Q: What is the target, and where does the antibody sit on it?

A: It is a PIN domain nuclease from a toxin-antitoxin system of Asticcacaulis taihuensis. The site spans several helices, a loop and the neighbouring strands.

Q: Here is the target sequence: MSAILDASAILALLLKEPGSEMVATWLGEAAISSVNMAEVYSKCADRGLDPSDVKGLFAGLGVEVLSFSDRHAMVTGQLRAQTRSQGLSLGDRACLATGMVEKRRVITADRVWLTLGLDIEITSIR

And here is the starting antibody Fv: VH: QVQLQQPGSELVRPGASVKLSCKASGYSFTLLAFHWVKQRPGQGLEWIGNIRVWIEDTNYNEKFKRKATLTVDTSSNTAYMELSSLTSEDSAVYFCTVRLLAYWGQGTSVTVSS VL: DVVMTQTPLSLPVSLGDQASISCRSSQSLVEPDGENYLHWYLQKPGQSPKLLIYKASNLASGVPDRFSGSGSGTDFTLKISRVEAEDLGVYFCSQDFHEPHTFGGGTKLEIK

Predicted complex (target, then binder):
Amino acid sequence: MSAILDASAILALLLKEPGSEMVATWLGEAAISSVNMAEVYSKCADRGLDPSDVKGLFAGLGVEVLSFSDRHAMVTGQLRAQTRSQGLSLGDRACLATGMVEKRRVITADRVWLTLGLDIEITSIR
Amino acid sequence: QVQLQQPGSELVRPGASVKLSCKASGYSFTLLAFHWVKQRPGQGLEWIGNIRVWIEDTNYNEKFKRKATLTVDTSSNTAYMELSSLTSEDSAVYFCTVRLLAYWGQGTSVTVSS
Amino acid sequence: DVVMTQTPLSLPVSLGDQASISCRSSQSLVEPDGENYLHWYLQKPGQSPKLLIYKASNLASGVPDRFSGSGSGTDFTLKISRVEAEDLGVYFCSQDFHEPHTFGGGTKLEIK
Repeated sequence: MSAILDASAILALLLKEPGSEMVATWLGEAAISSVNMAEVYSKCADRGLDPSDVKGLFAGLGVEVLSFSDRHAMVTGQLRAQTRSQGLSLGDRACLATGMVEKRRVITADRVWLTLGLDIEITSIR
Repeated sequence: QVQLQQPGSELVRPGASVKLSCKASGYSFTLLAFHWVKQRPGQGLEWIGNIRVWIEDTNYNEKFKRKATLTVDTSSNTAYMELSSLTSEDSAVYFCTVRLLAYWGQGTSVTVSS
Repeated sequence: DVVMTQTPLSLPVSLGDQASISCRSSQSLVEPDGENYLHWYLQKPGQSPKLLIYKASNLASGVPDRFSGSGSGTDFTLKISRVEAEDLGVYFCSQDFHEPHTFGGGTKLEIK
């Protein structure tokens, strides 16, 4: 099965954090939204990493970056009511929406997503 | 929590069509994926297909692709399954289910009789 | 299509007995993450199926812990440690790893 990764899952791989081995099992058919890739770049910038170095590290993973379309945006907005009480960010909802639109499961480091009751498969790496 | 309401029974003639309804409440309709399942008396369960409301994408078991048509109506929060060219083999209980088949309607008993 | 084979077809028990139901799939149901996409349902007379166990071993909300699921790949087992009257009915396994989604033929748990 193919998967959509959230920013935390990709960061676990790039920075060799706990859960990286689980994320690695999905790399054959994994993708990430460009919105969540922007979060990855932002988090790496906070750590002083140059974007070209991050791009180089990411390129070695074989993960596809998916463009964020108007269809993704509409579903991101629709998720607001269902996810508001759990405090999911716009980026979190963008990841979930990408899984929903692309008909792919979502891989995350955040167990709260398991409680959302959504009509997609969600896997937590921790 | 999500609730699914289905009519209890439908009596139909051979060769006709019937449109079964599944009304959802207690959950955001556009975030649901509706699955339909057939159960004939004394037989197991058969998956017919699904429809994802947020993109209105349909996916059918090949066995039912020429029998069933799945639609949704967001204005009424209702999913529909139309069964065409009815025969006695279509006499069954038809369930709608959501949340990765965790929540089920009570089923509609379809009886095809002359 | 993935064929789901349940045994036994009928399982007569006395209340308080242990019960064990087997489900075998014609193809592997395991994902790269080690999860098995095999689910168990109970259908009581006149009712819709109710989810008992998802992904082989996880109890659904509100399901008593006398139910347990185990197995991997193609062979799966549902166990009831002490059968109660509310447990009587027909048990189905299902898979949603391969399309079309398929169900086992059912196991009727009934009083001796």

How should I read the results?

A: All structures and binding outcomes here are computed, and none is measured. Numbering runs sequentially along each chain rather than by an antibody scheme. Binder residues are marked heavy or light, and all others are the target's. Each variant is built on and compared with the working design, the best so far.

Q: What comes of heavy leucine 100 to histidine with light tyrosine 37 to glutamate?

A: Predicted binding is about the same, so neither is kept. The histidine adds hydrogen bonds to the backbone of target Leu118 and Ile120. Light Glu37, however, loses the tyrosine's hydrogen bond to Arg105 and sits near the like-charged Glu121. Gain and loss may cancel.

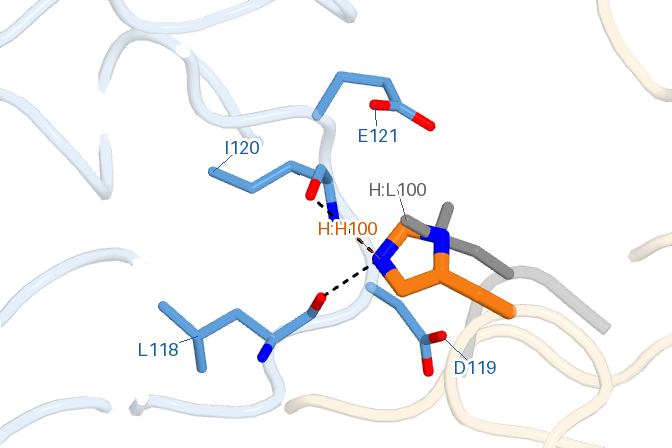
Heavy leucine 100 to histidine beside target Leu118 to Glu121, with the old side chain gray, the new orange and target residues blue. Throughout, dashed lines are the polar contacts of just the one model drawn; only those that persist from model to model count as bonds in the text.

Q: And heavy aspartate 57 to glutamate with light lysine 55 to isoleucine?

A: The calculation strongly disfavors this variant. The original residues form salt bridges, heavy Asp57 with target Lys103 and light Lys55 with Glu121. Isoleucine cannot keep the latter, which may matter, but the variant has no reliable structure to inspect.

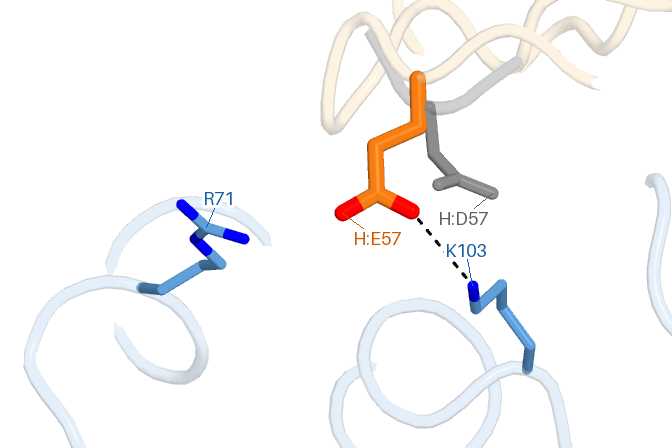
Heavy aspartate 57 to glutamate, with target Arg71 and Lys103.

Q: What about light aspartate 33 to glycine?

A: It is predicted to boost binding and enters the working design. The aspartate lies against target Met22 and Trp26 and pairs with Arg105, whereas glycine only grazes the surface. Neighbouring light Pro32 gains a backbone hydrogen bond to Thr25, so losing the side chain may let the loop settle better.

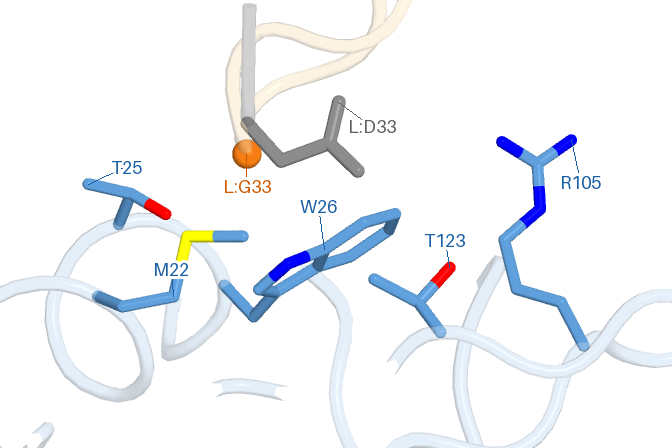
Light aspartate 33 to glycine, with target Met22, Thr25, Trp26 and Arg105.

Q: How about light proline 32 to tyrosine with light glycine 33 to valine?

A: Predicted binding is far weaker. The tyrosine touches target Thr25 and the valine Trp26, but the backbone hydrogen bond to Thr25 disappears, as do some heavy-chain contacts. Proline and glycine may support a loop shape that this bulkier pair cannot.

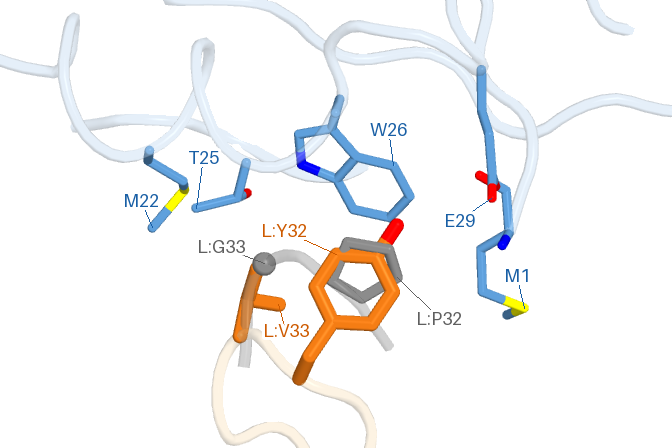
Light proline 32 to tyrosine and glycine 33 to valine, with target Thr25 and Trp26.

Q: What does heavy aspartate 57 to glutamate do alone?

A: The prediction is essentially unchanged, and the working design stays. The longer side chain forms salt bridges with both target Arg71 and Lys103, without evident benefit. This suggests that replacing light Lys55 causes the loss in the earlier pair.

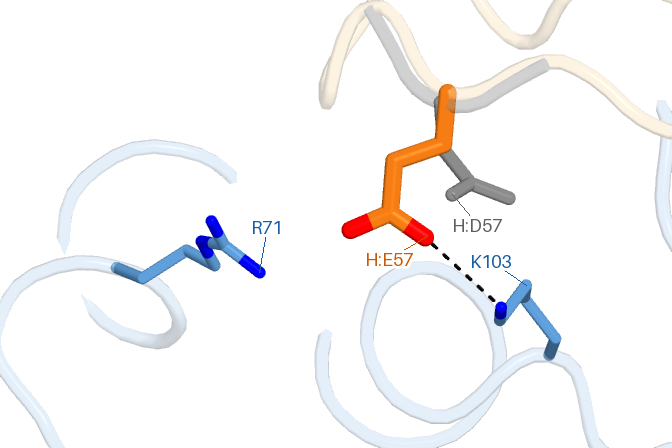
Heavy aspartate 57 to glutamate, with target Arg71 and Lys103.

Q: And heavy arginine 99 to methionine with heavy leucine 100 to histidine?

A: The calculation is indifferent, so neither carries forward. The arginine's hydrogen bond to the backbone of target Gly117 goes, while histidine adds one to Ile120. Both positions keep their backbone hydrogen bonds to Asp119, which may explain the tolerance.

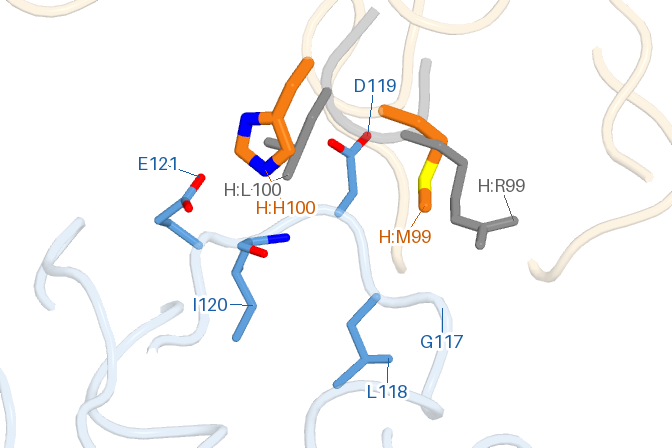
Heavy arginine 99 to methionine and leucine 100 to histidine, with target Gly117 to Glu121.

Q: What about heavy leucine 100 to proline with light phenylalanine 97 to aspartate?

A: This pair is expected to hurt. Proline has no backbone amide hydrogen and loses the leucine's bond to target Asp119. Hydrogen bonds from heavy Ala33 to Asp119 and heavy Arg99 to Gly117 also go. Light position 97 makes no consistent contact before or after, so proline is the likelier cause.

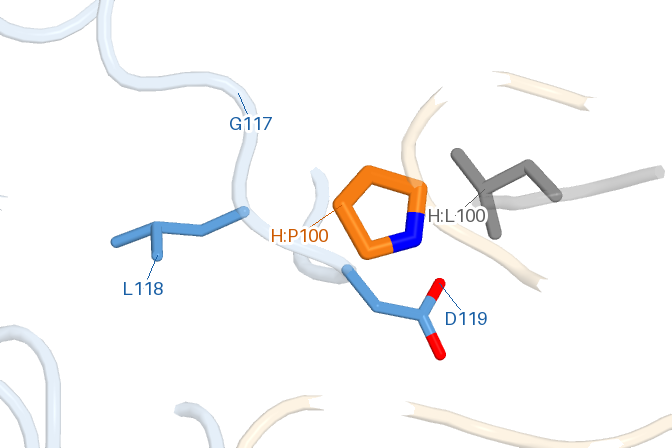
Heavy leucine 100 to proline, with the old binder laid onto the new pose beside target Gly117 to Asp119.

Q: How does heavy isoleucine 55 to aspartate fare with heavy asparagine 59 to tryptophan?

A: It is predicted to destabilize the complex greatly. The isoleucine rests against target Arg71 and Lys103, while the asparagine has no lasting contact. An acid might seem suited to those basic residues, but the variant cannot be placed with confidence, leaving the cause unresolved.

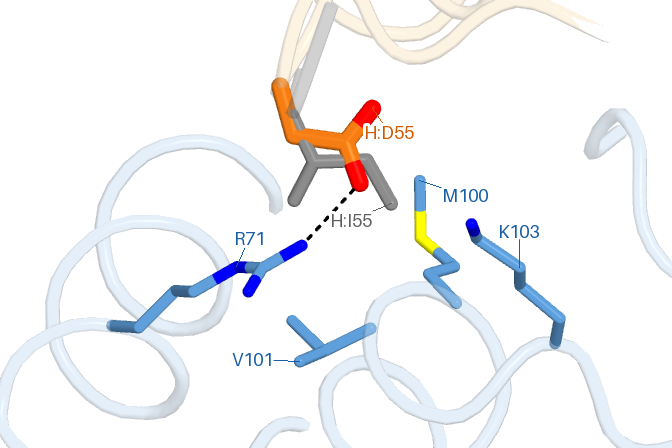
Heavy isoleucine 55 to aspartate, with target Arg71, Val101 and Lys103.

Q: And heavy tyrosine 27 to arginine with heavy tryptophan 54 to glutamate?

A: These are predicted to diminish binding sharply, and no dependable structure emerges. The tyrosine touches target Gln82 and hydrogen bonds to Gly117. The tryptophan covers Val75, Met100 and Asp119 and bonds to the Met100 backbone. Glutamate probably suits that greasy patch beside an acid poorly, though either replacement could contribute.

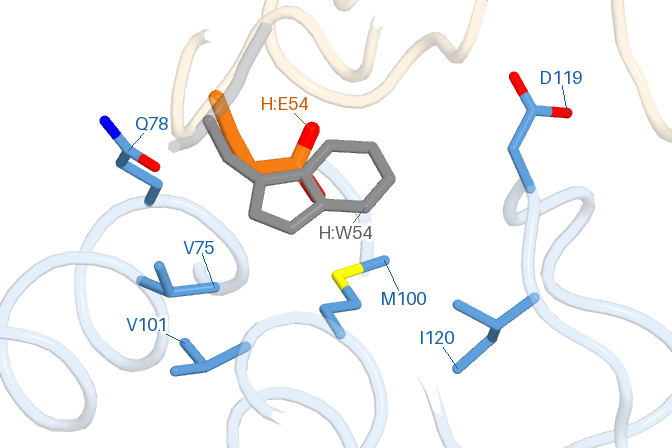
Heavy tryptophan 54 to glutamate, with target Val75, Met100 and Asp119.

Q: What about heavy leucine 31 to glutamine with light glutamate 31 to leucine?

A: Predicted binding is weaker. Heavy Leu31 lies against target Gln78, Leu79 and Gln82, whereas glutamine keeps only Gln82. Light Glu31, which in the working design touches Trp26 and pairs with Arg105, gives way to a leucine that scarcely reaches either. Both losses could matter.

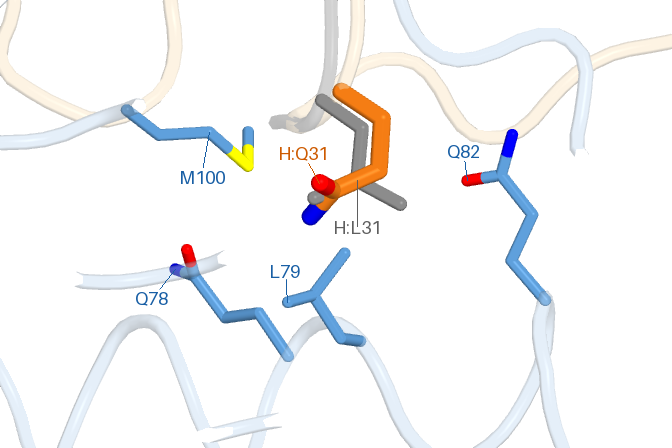
Heavy leucine 31 to glutamine, with target Gln78, Leu79 and Gln82.

Q: And heavy alanine 33 to leucine with heavy alanine 102 to lysine?

A: Together they are expected neither to help nor to hurt, and are not kept. Leucine retains the alanine's packing and backbone hydrogen bond with target Asp119, while heavy position 102 has no stable contact either way.

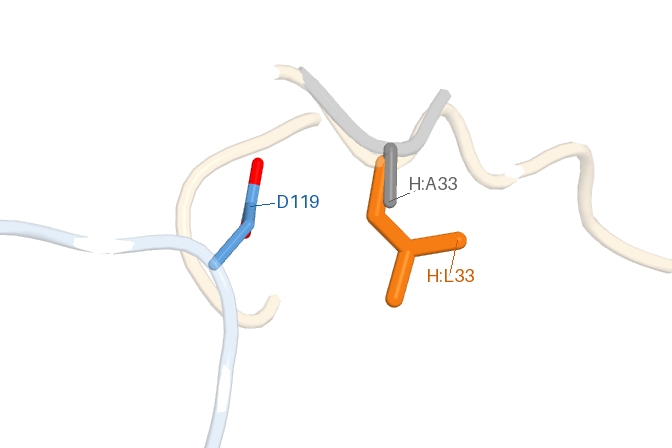
Heavy alanine 33 to leucine, with target Asp119.

Q: What follows from heavy tyrosine 27 to methionine with heavy alanine 33 to threonine?

A: The variant is strongly disfavored by the calculation. Methionine loses the hydrogen bond to target Gly117 and only brushes Gln82. Threonine keeps the alanine's contacts, but heavy Leu100 loses its hold on Asp119 and Ile120, suggesting a wider disturbance along that target loop.

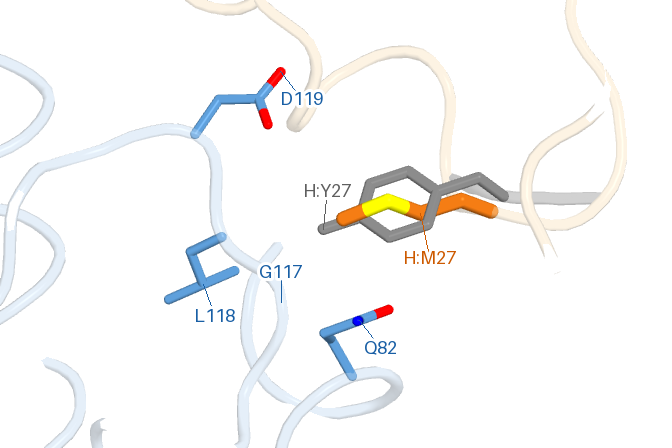
Heavy tyrosine 27 to methionine, with target Gln82 and Gly117.

Q: How about heavy tyrosine 27 to glutamine with light glutamate 31 to leucine?

A: This pair is predicted to stabilize the complex, and both join the working design. Glutamine preserves the contact with target Gln82 and the hydrogen bond to Gly117. Light Leu31 gives up the Arg105 salt bridge and lies against Met1 and Trp26. Light Glu35 gains a hydrogen bond to Thr123, and the Thr25 bond passes from light Pro32 to light Gly33.

Neither replacement earns sole credit. Since light Leu31 also appears in the disfavored variant with heavy Gln31, that glutamine becomes the likelier culprit there.

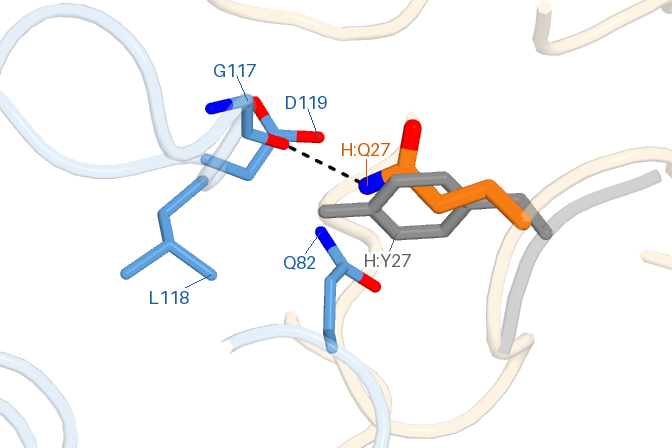
Heavy tyrosine 27 to glutamine, with target Gln82 and Gly117.

Q: And heavy aspartate 57 to glutamate with light tyrosine 37 to methionine?

A: Predicted binding is stronger, so both carry forward. Glutamate again adds a salt bridge to target Arg71 alongside Lys103. Methionine stays against Glu121 but drops the tyrosine's contacts with Arg105. The glutamate's neutral result on an earlier working design points to methionine or the combination, though the contacts do not clearly explain the gain.

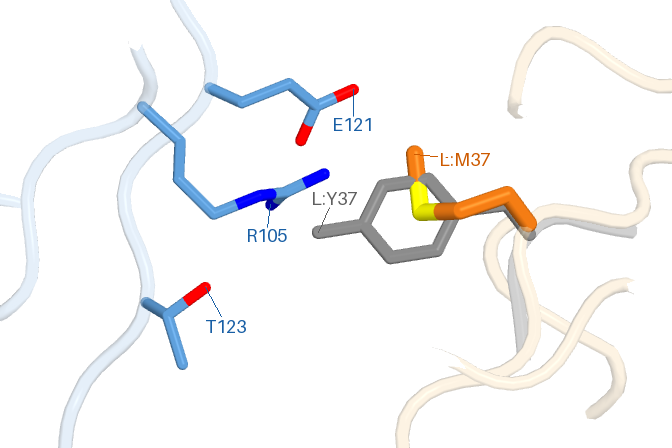
Light tyrosine 37 to methionine, with target Arg105, Glu121 and Thr123.

Q: What does heavy arginine 52 to tyrosine do?

A: Predicted binding holds level, and arginine stays. Either side chain rests against target Lys103, so the charge seems dispensable. Heavy Leu100 loses its backbone bond to Asp119 without apparent cost.

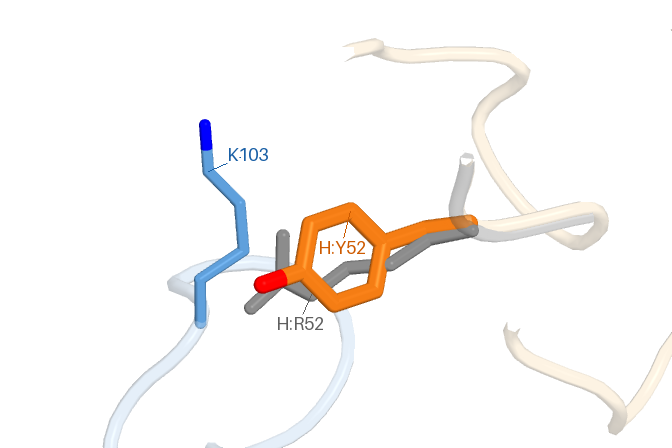
Heavy arginine 52 to tyrosine, with target Lys103.

Q: And heavy valine 98 to isoleucine with heavy leucine 100 to phenylalanine?

A: These are predicted to diminish binding. Heavy position 98 only skims target Asp119 either way. Phenylalanine touches Asp119, Ile120 and Glu121 but lacks the backbone bond to Asp119, while heavy Gln27 loses contact with Gln82 and heavy Trp54 with Ile120. The added bulk may shift the neighbouring loops.

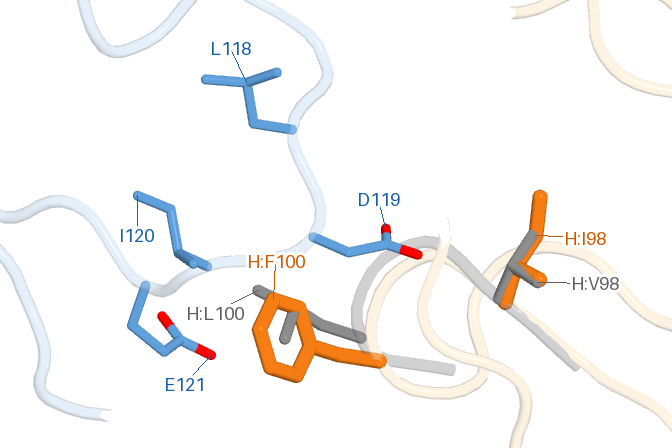
Heavy valine 98 to isoleucine and leucine 100 to phenylalanine, with target Leu118 to Glu121.

Q: Which design is best overall?

A: The one carrying heavy Gln27 and Glu57 with light Leu31, Gly33 and Met37. Its predicted binding is far stronger than the starting design's, and its interface is modelled with confidence.

Its sequence is: VH: QVQLQQPGSELVRPGASVKLSCKASGQSFTLLAFHWVKQRPGQGLEWIGNIRVWIEETNYNEKFKRKATLTVDTSSNTAYMELSSLTSEDSAVYFCTVRLLAYWGQGTSVTVSS VL: DVVMTQTPLSLPVSLGDQASISCRSSQSLVLPGGENMLHWYLQKPGQSPKLLIYKASNLASGVPDRFSGSGSGTDFTLKISRVEAEDLGVYFCSQDFHEPHTFGGGTKLEIK

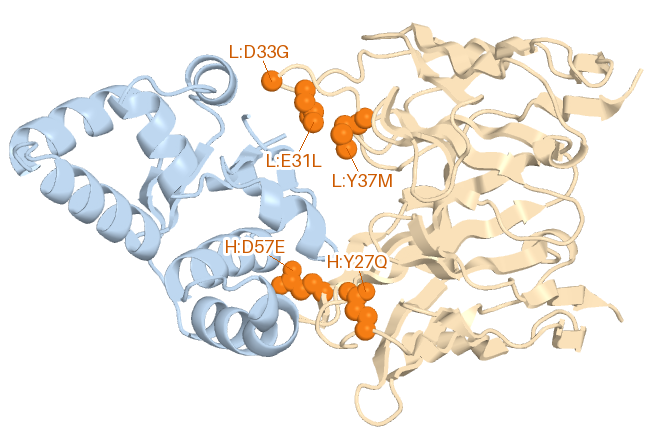
The whole final complex, with the target pale blue, the binder pale orange and side chains that differ from the start as orange spheres.

Q: So what does this target want from a binder?

A: The predictions favor a hydrogen-bonded hold on target Gly117 and Asp119. The backbones of heavy positions 33, 99 and 100 meet Asp119 and tolerate some side-chain variety, while heavy 27 suits glutamine or tyrosine bonding to Gly117. Hydrophobic heavy Leu31, Trp54 and Ile55 cover the helices and appear worth keeping. So do an acid at heavy 57, facing Arg71 and Lys103, and light Lys55, facing Glu121.

Near target Thr25 and Trp26, the calculation favors light Leu31, Pro32 and Gly33, even at the cost of salt bridges, with light Met37 against Glu121. It disfavors variants with bulk at light 32 and 33, proline or phenylalanine at heavy 100, or polar replacements at heavy 31, 54 and 55. These cautions come from paired replacements, so blame on any single residue remains an inference.